Q: What is the target, and where does the binder sit?

A: It is FliJ, a flagellar protein from Nitrospira. The site spans two helices and the short loop joining them. All structures and outcomes here are computed, and none has been measured.

Q: The target sequence is: MKLDSLRKLRVQVQEALTMELAQATQELLSMEQRSNALEAQIQSDTSAYRIHTEQGLVIEALWEWQGRLDVQRAALIQARSAVGHLTEVWTSAHARLVEATQERKILERLLERQREAHDAELHRREQQAMDEAAGRMCQHPARRGVS

The starting design, a 77-residue minibinder, is: MSEEERLRRERFIASYKEAFGLDDDEEIERYFRIQEEFERALSRARSEEERERIKERYIREYGEKSGIRLITREEAA

Structure prediction before any mutation:
Amino acid sequence: MKLDSLRKLRVQVQEALTMELAQATQELLSMEQRSNALEAQIQSDTSAYRIHTEQGLVIEALWEWQGRLDVQRAALIQARSAVGHLTEVWTSAHARLVEATQERKILERLLERQREAHDAELHRREQQAMDEAAGRMCQHPARRGVS
Amino acid sequence: MSEEERLRRERFIASYKEAFGLDDDEEIERYFRIQEEFERALSRARSEEERERIKERYIREYGEKSGIRLITREEAA
């Protein structure tokens, strides 16, 4: 009764942590994809920029290229910082789920031992009742005549 | 130097290294400072004639040292 209520609570906690881990995983993957896309964009735009510097640029075009790359690099730095933070969040969520799973398994083994003890007690009571019935017959053999 | 200016300088250096393969931070910082001084000079210019003189000076000083080919609007047309 009390242990079964605790078991249900631990299952609920484990399920909540599973959902937290799933959300953290999605957020981390999303930010990693953004970081990778920014890196690819910067690489492509840097190659185009270098070609234009060889062909010739008016000053305003130079500033537009430099500004674009600066904005992209600032965004990449922010994305990389977010990946670092989200990795920490993911690691914490993963560790909490592992701990909750272990706690549930410990409780399940206690419940199994409790069931085994109950079944063993029932078996002992059945065997004792059979032994007492047989013993009562053996204790009074003279009254039953022979032997 | 403010935190924002420091970060902008660091991003400029990183972008320059990636684009041109130059590995001399002091040289790249000189280009960054030249560009900043030029931008301030343009913001203070009082006439279109003064702006054009400032642009011509920048093309001469920066283009010769940076490896970036800067051209006038007439050349681009």

What does R69K do?

A: Binder Arg69, in the loop after helix 3, makes backbone hydrogen bonds with target Thr53 and Leu57, bonds to the Gln55 backbone and rests against Gly56. The replacement is predicted to be tolerated, with no real change, so the starting design stays. Lysine loses only the Gln55 bond, which suggests that bond is dispensable.

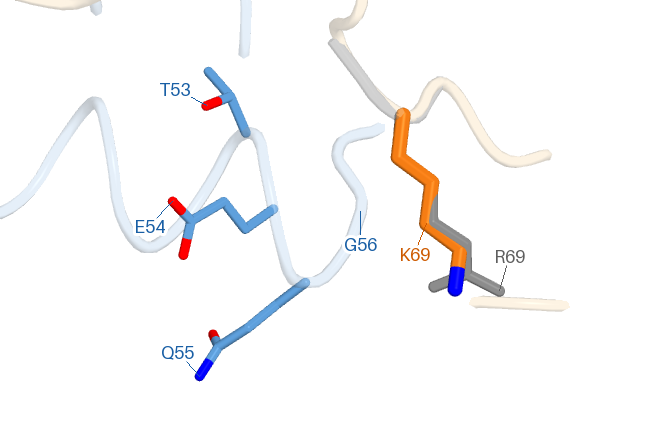
R69K beside target Thr53, Gln55 and Gly56, with the old side chain gray, the new one orange and target residues blue. Each close-up shows one of several predicted models, with close polar atoms joined by dashes; the description keeps to bonds found in a majority of the models.

Q: And R69S?

A: This shortens the same arginine facing the target's loop. Predicted affinity is far lower, and the binder has no reliable placement. Serine could make the same backbone bonds, so length or positive charge probably matters here.

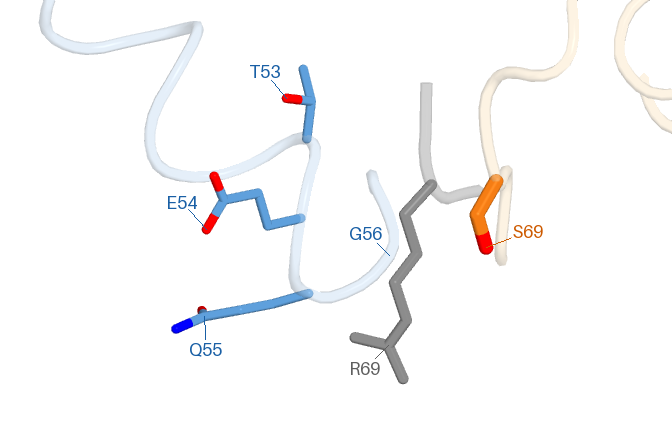
R69S with target Thr53, Glu54, Gln55 and Gly56.

Q: What about Y58I/L70F/R73H?

A: Binder Tyr58, on helix 3, contacts target Ile59. In the binder's loop, Leu70 lies against target Leu57 and Leu62, and Arg73 forms a salt bridge with target Glu60. The modelled interaction gets weaker, and the pose is uncertain. Altered packing or the loss of a full positive charge could be responsible.

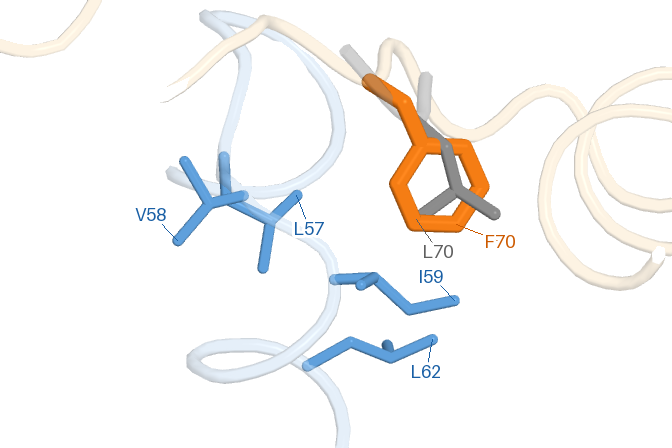
L70F among target Leu57, Val58, Ile59 and Leu62.

Q: How does R11K/E18L/T72S fare?

A: On binder helix 1, Arg11 pairs with target Asp70 and lies along Arg73, Ala74 and Ile77, while Glu18 touches target Thr46 and pairs with target Arg73. Binder Thr72, in the loop, grazes target Val58. Computed binding goes down sharply, leaving no trustworthy pose. Disturbing the salt bridges is a plausible cause, though this variant cannot separate the replacements.

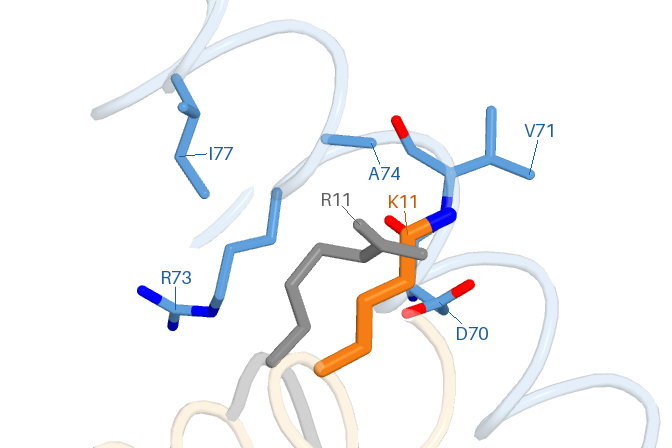
R11K near target Asp70, Arg73, Ala74 and Ile77, overlaid on the earlier design's pose.

Q: What happens with R8S/L42G/I59V?

A: Binder Arg8 only brushes target Asp70. Leu42 on binder helix 2 meets target Trp63, and Ile59 on binder helix 3 meets the target's own Ile59. The variant is far inferior by the score, and its position is unresolved. Smaller side chains may leave the hydrophobic patch uncovered, and glycine may loosen the helix.

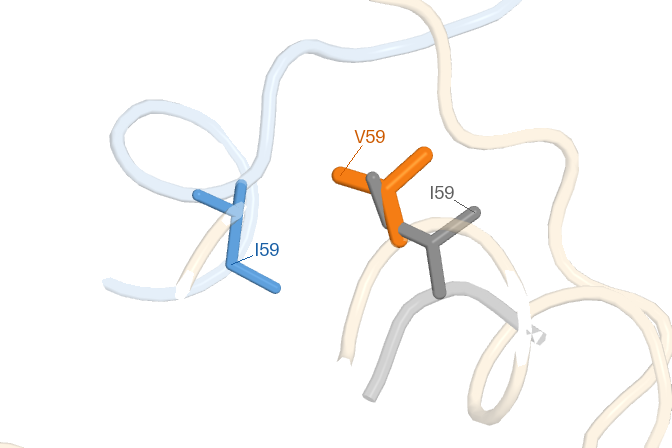
The binder's I59V opposite target Ile59.

Q: And F38L?

A: Phe38, on binder helix 2, sits against target Ile59 and Trp63. Leucine is predicted to be very damaging, with no dependable pose. It is still hydrophobic, so the ring's size or flat shape seems to matter, either against the target or within the binder.

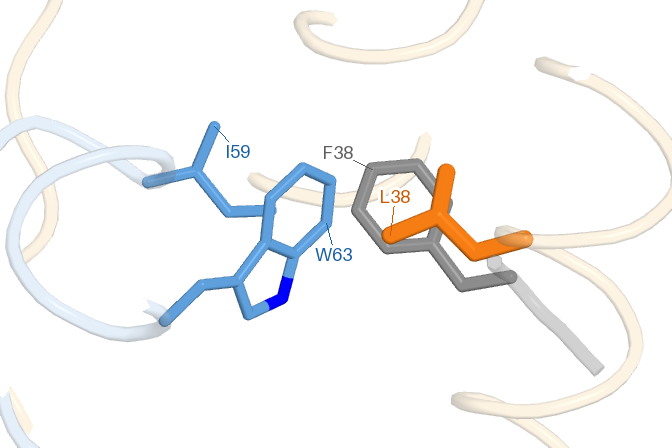
F38L next to target Ile59 and Trp63.

Q: What does E18L do alone?

A: Binder Glu18 touches target Thr46 and makes the salt bridge to target Arg73. The modelled interaction gets much weaker, and no convincing complex emerges. Leucine cannot hydrogen-bond through its side chain, which probably deprives that arginine of a polar partner.

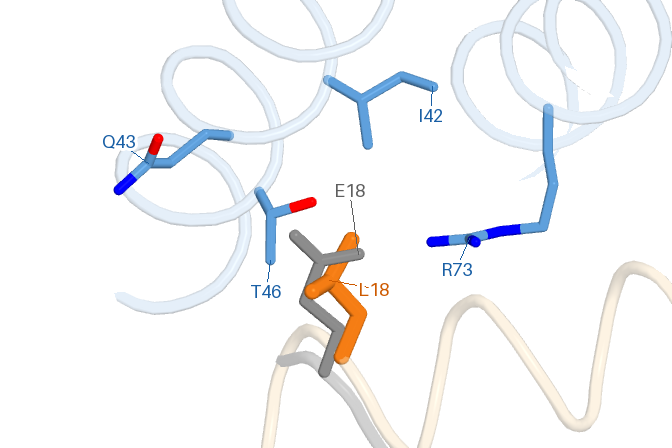
E18L near target Thr46 and Arg73, overlaid on the earlier design's pose.

Q: And R11K alone?

A: Binder Arg11 pairs with target Asp70 and stretches across Arg73, Ala74 and Ile77. With lysine, predicted affinity is far lower and the placement is doubtful. The charge is retained, so arginine's reach and broad, hydrogen-bonding guanidinium group likely count.

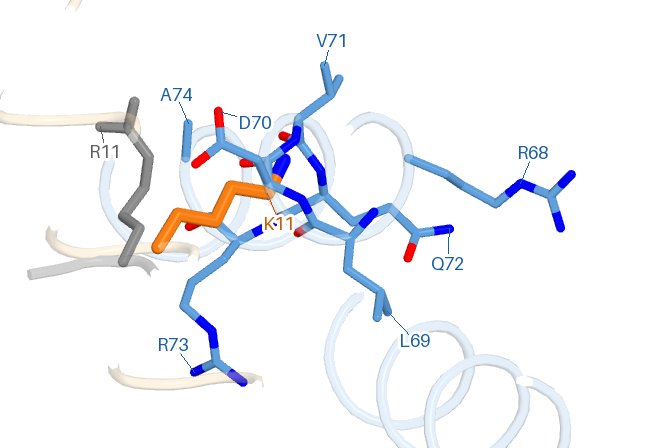
R11K near target Asp70, Arg73 and Ala74, overlaid on the earlier design's pose.

Q: What about E18Q/Q35M/I71R?

A: Besides Glu18, with its bridge to target Arg73, this changes Gln35 on binder helix 2, hydrogen-bonded to target Gln66, and Ile71 in the binder's loop, which touches target Gly56, Leu57 and Val58. Computed binding goes up, making this the best design so far.

Gln18 keeps the Thr46 contact and hydrogen-bonds to target Arg73, suggesting that a neutral polar partner suffices. Met35 hardly reaches Gln66, and Arg71 retains the Gly56 contact and a backbone bond to Leu57. Binder Phe20 gains target Arg50, while the contact between the Ile59 residues and binder Arg69's bond to Gln55 disappear. These shifts do not clearly explain the gain.

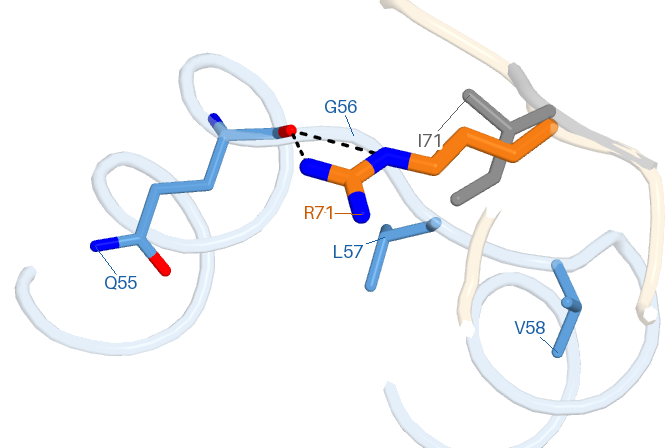
I71R alongside target Gln55, Gly56, Leu57 and Val58.

Q: Building on that, what does S15G/F20H/I68F do?

A: On binder helix 1, Ser15 hydrogen-bonds to target Arg73, and Phe20 lies against target Tyr49, Arg50 and Thr53. Ile68, in the binder's loop, also touches Thr53. The combination is predicted to be severely damaging, and its pose is unreliable. Glycine removes a hydroxyl and histidine makes a hydrophobic contact more polar, but no single cause is isolated.

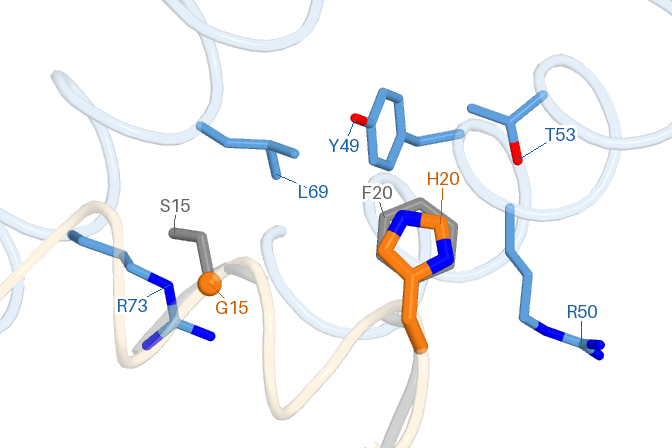
F20H and S15G with target Tyr49, Arg50, Thr53 and Arg73.

Q: And Q18S/F20M/Y58V?

A: Binder Gln18 contacts target Thr46 and Arg73, Phe20 covers the patch around target Tyr49, and Tyr58 meets target Ile59. The modelled interaction gets far weaker, with no settled placement. Serine may be too short to reach the arginine, and the loss of aromatic rings may thin the packing.

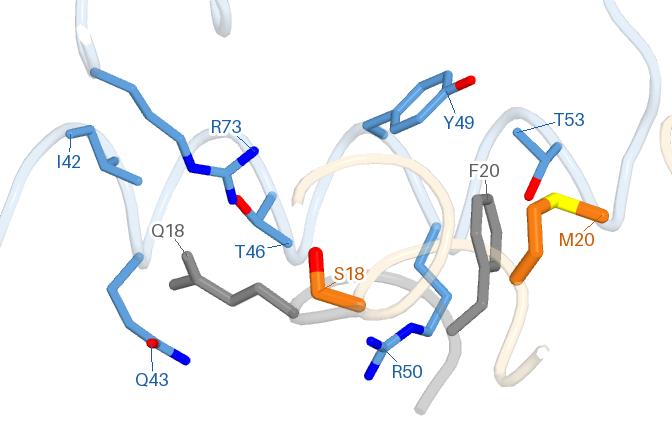
F20M and Q18S with target Thr46, Tyr49, Arg50, Thr53 and Arg73.

Q: How does I68M/R69K/R73K fare?

A: All are in the binder's loop. Ile68 touches target Thr53, Arg69 touches Gly56 and makes backbone bonds with Thr53 and Leu57, and binder Arg73 pairs with target Glu60. Predicted affinity is higher, and the variant becomes the best design so far.

Met68 still meets Thr53, Lys69 keeps only its Leu57 backbone bond, and Lys73 rests on target Val58 and Glu60. Binder Arg71 gains a backbone bond to target Ile59 but leaves Gly56, and binder Leu70 leaves Leu57. On binder helix 3, Lys55 reaches target Trp63 and Ile59 regains target Ile59. The loop may be seating better, though no one replacement can take the credit.

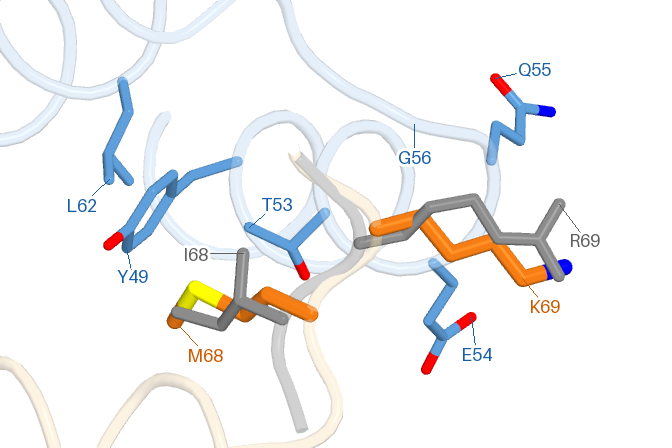
R69K and I68M near target Tyr49, Thr53, Gly56 and Leu62.

Q: From there, what does K73Y do?

A: Binder Lys73 lies against target Val58 and Glu60. Computed binding goes down steeply, and the complex cannot be placed with confidence. A flexible, positive side chain probably suits the acidic Glu60 better than a bulky neutral ring.

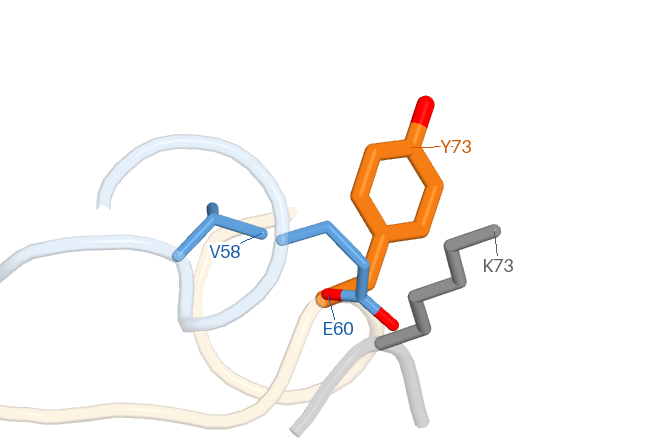
K73Y beside target Val58 and Glu60.

Q: What about R11D/F20T/M68I?

A: Binder Arg11 pairs with target Asp70, Phe20 contacts target Tyr49, Arg50 and Thr53, and Met68 touches Thr53. By the score this variant is far inferior, and it has no credible pose. Aspartate could repel Asp70 and threonine covers less surface, although their effects are not separated.

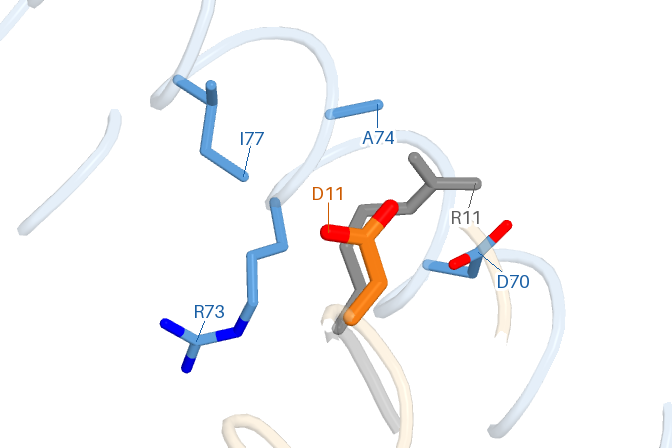
R11D near target Asp70, Arg73, Ala74 and Ile77, overlaid on the earlier design's pose.

Q: And S15N?

A: Ser15, on binder helix 1, hydrogen-bonds to target Arg73. Asparagine is predicted to be advantageous, and this is now the best design so far. Asn15 keeps that bond, adds one to the backbone of target Leu69, and nestles against both residues. Its amide can donate and accept hydrogen bonds, which likely lets it bridge them. Binder Ala19 also gains contact with target Thr46 and a backbone hydrogen bond to Arg50, and binder Arg71 returns to Gly56.

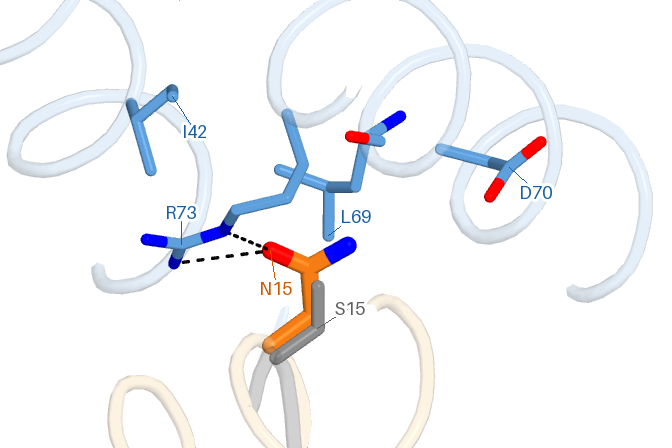
S15N with target Ile42, Leu69, Asp70 and Arg73.

Q: What does Q18M do to that design?

A: Binder Gln18 now hydrogen-bonds to target Gln43 and Arg73 while touching Thr46. Predicted affinity is much lower, and the pose is in doubt. Methionine is similar in size but lacks the amide, which points again to a need for polar bonding.

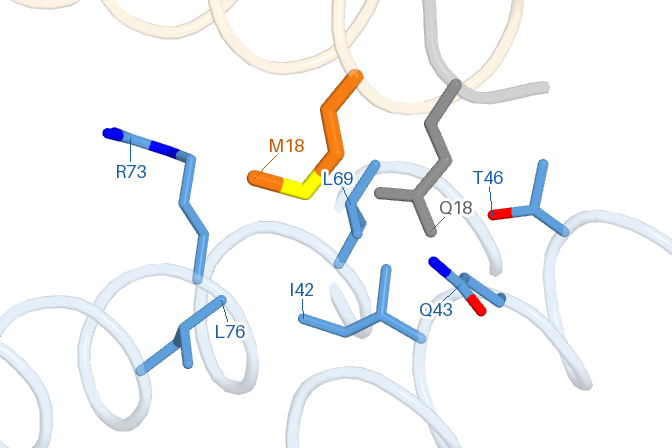
Q18M among target Ile42, Gln43, Thr46 and Arg73.

Q: And Q18F/L42F/K69D?

A: Binder Gln18 bonds to target Gln43 and Arg73, Leu42 touches target Trp63, and Lys69 makes backbone bonds with target Thr53 and Leu57. The modelled interaction gets much weaker, with no reliable arrangement. Losing the amide at 18 and the long cation at 69 fits earlier results, while the effect of Phe42 is unknown.

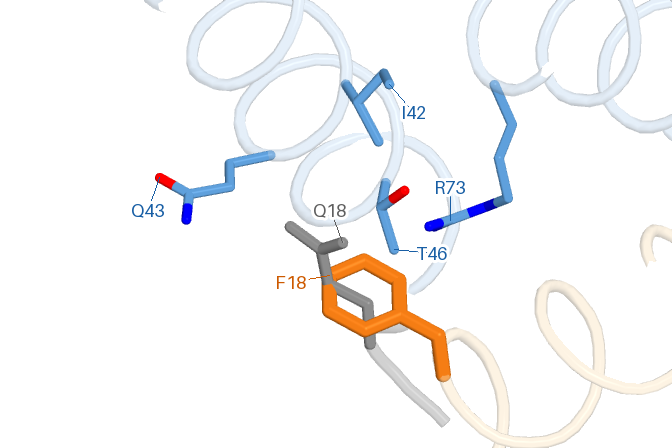
Q18F facing target Ile42, Gln43, Thr46 and Arg73.

Q: What happens with R11K/Y62F/R71I?

A: Binder Arg11 pairs with target Asp70, and Tyr62 on helix 3 contacts target Leu62. Binder Arg71 touches target Gly56 and makes backbone bonds with Leu57 and Ile59. Computed binding goes down a long way, and the placement is unclear. R11K alone did similar harm earlier, so it could account for this without the others.

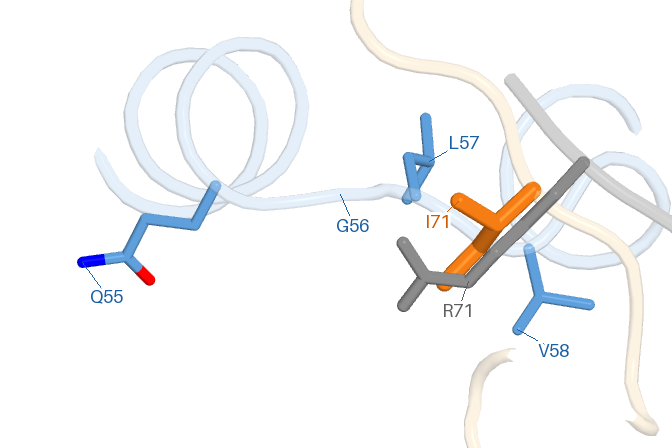
R71I along target Gln55, Gly56, Leu57 and Val58.

Q: And R11E?

A: Binder Arg11 still bridges to target Asp70 and lies across Arg73, Ala74 and Ile77. Glutamate is predicted to be highly damaging, and no dependable pose remains. It probably repels Asp70, besides lacking the guanidinium group that lysine also could not supply.

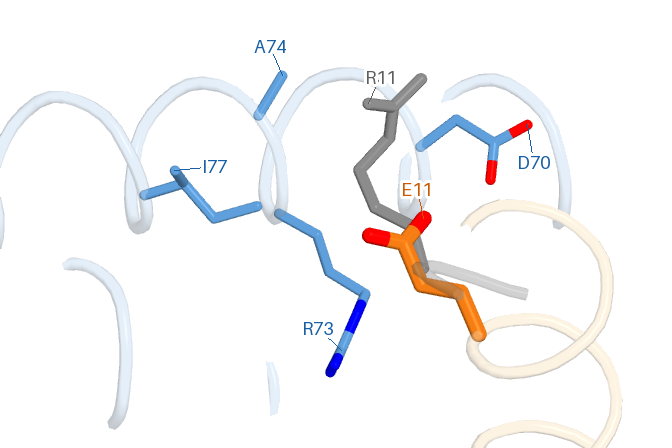
R11E near target Asp70, Arg73, Ala74 and Ile77.

Q: Which design comes out best overall?

A: The one carrying S15N/E18Q/Q35M/I68M/R69K/I71R/R73K. Its predicted affinity is far higher than the starting design's, and its interface is modelled with confidence.

Its sequence is: MSEEERLRRERFIANYKQAFGLDDDEEIERYFRIMEEFERALSRARSEEERERIKERYIREYGEKSGMKLRTKEEAA

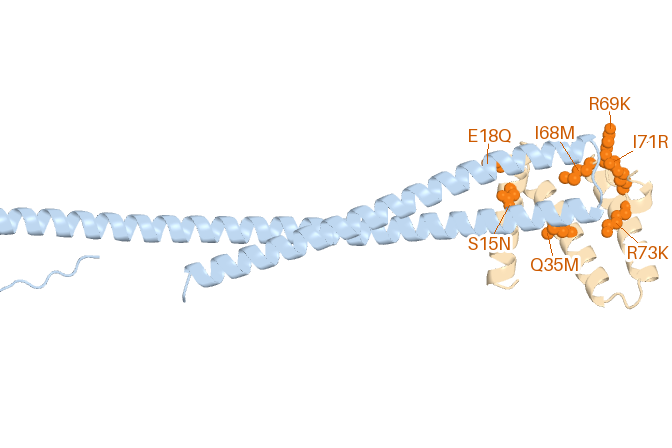
The final complex, with the target pale blue, the binder pale orange and side chains that differ from the start as orange spheres.

Q: What does this target want from a binder?

A: On binder helix 1, the predictions favor arginine at 11 against target Asp70, asparagine at 15 between target Leu69 and Arg73, and glutamine at 18 bonding to target Gln43 and Arg73. They disfavor lysine or acidic residues at 11 and hydrophobic ones at 18.

They also favor hydrophobic cover: binder Phe20 by target Tyr49, and binder Leu42, Tyr58, Ile59, Tyr62 and Leu70 over target Ile59, Leu62 and Trp63. That evidence comes only from contacts and combined replacements. Binder Phe38 is worth keeping over leucine too, although it is not among the final contacts.

In the binder's loop, the predictions favor backbone hydrogen bonds from positions 69 and 71 to the target's Thr53 to Ile59 stretch, with long, positive side chains at 69 and at 73, the latter facing target Glu60. Serine at 69 and tyrosine at 73 are best avoided.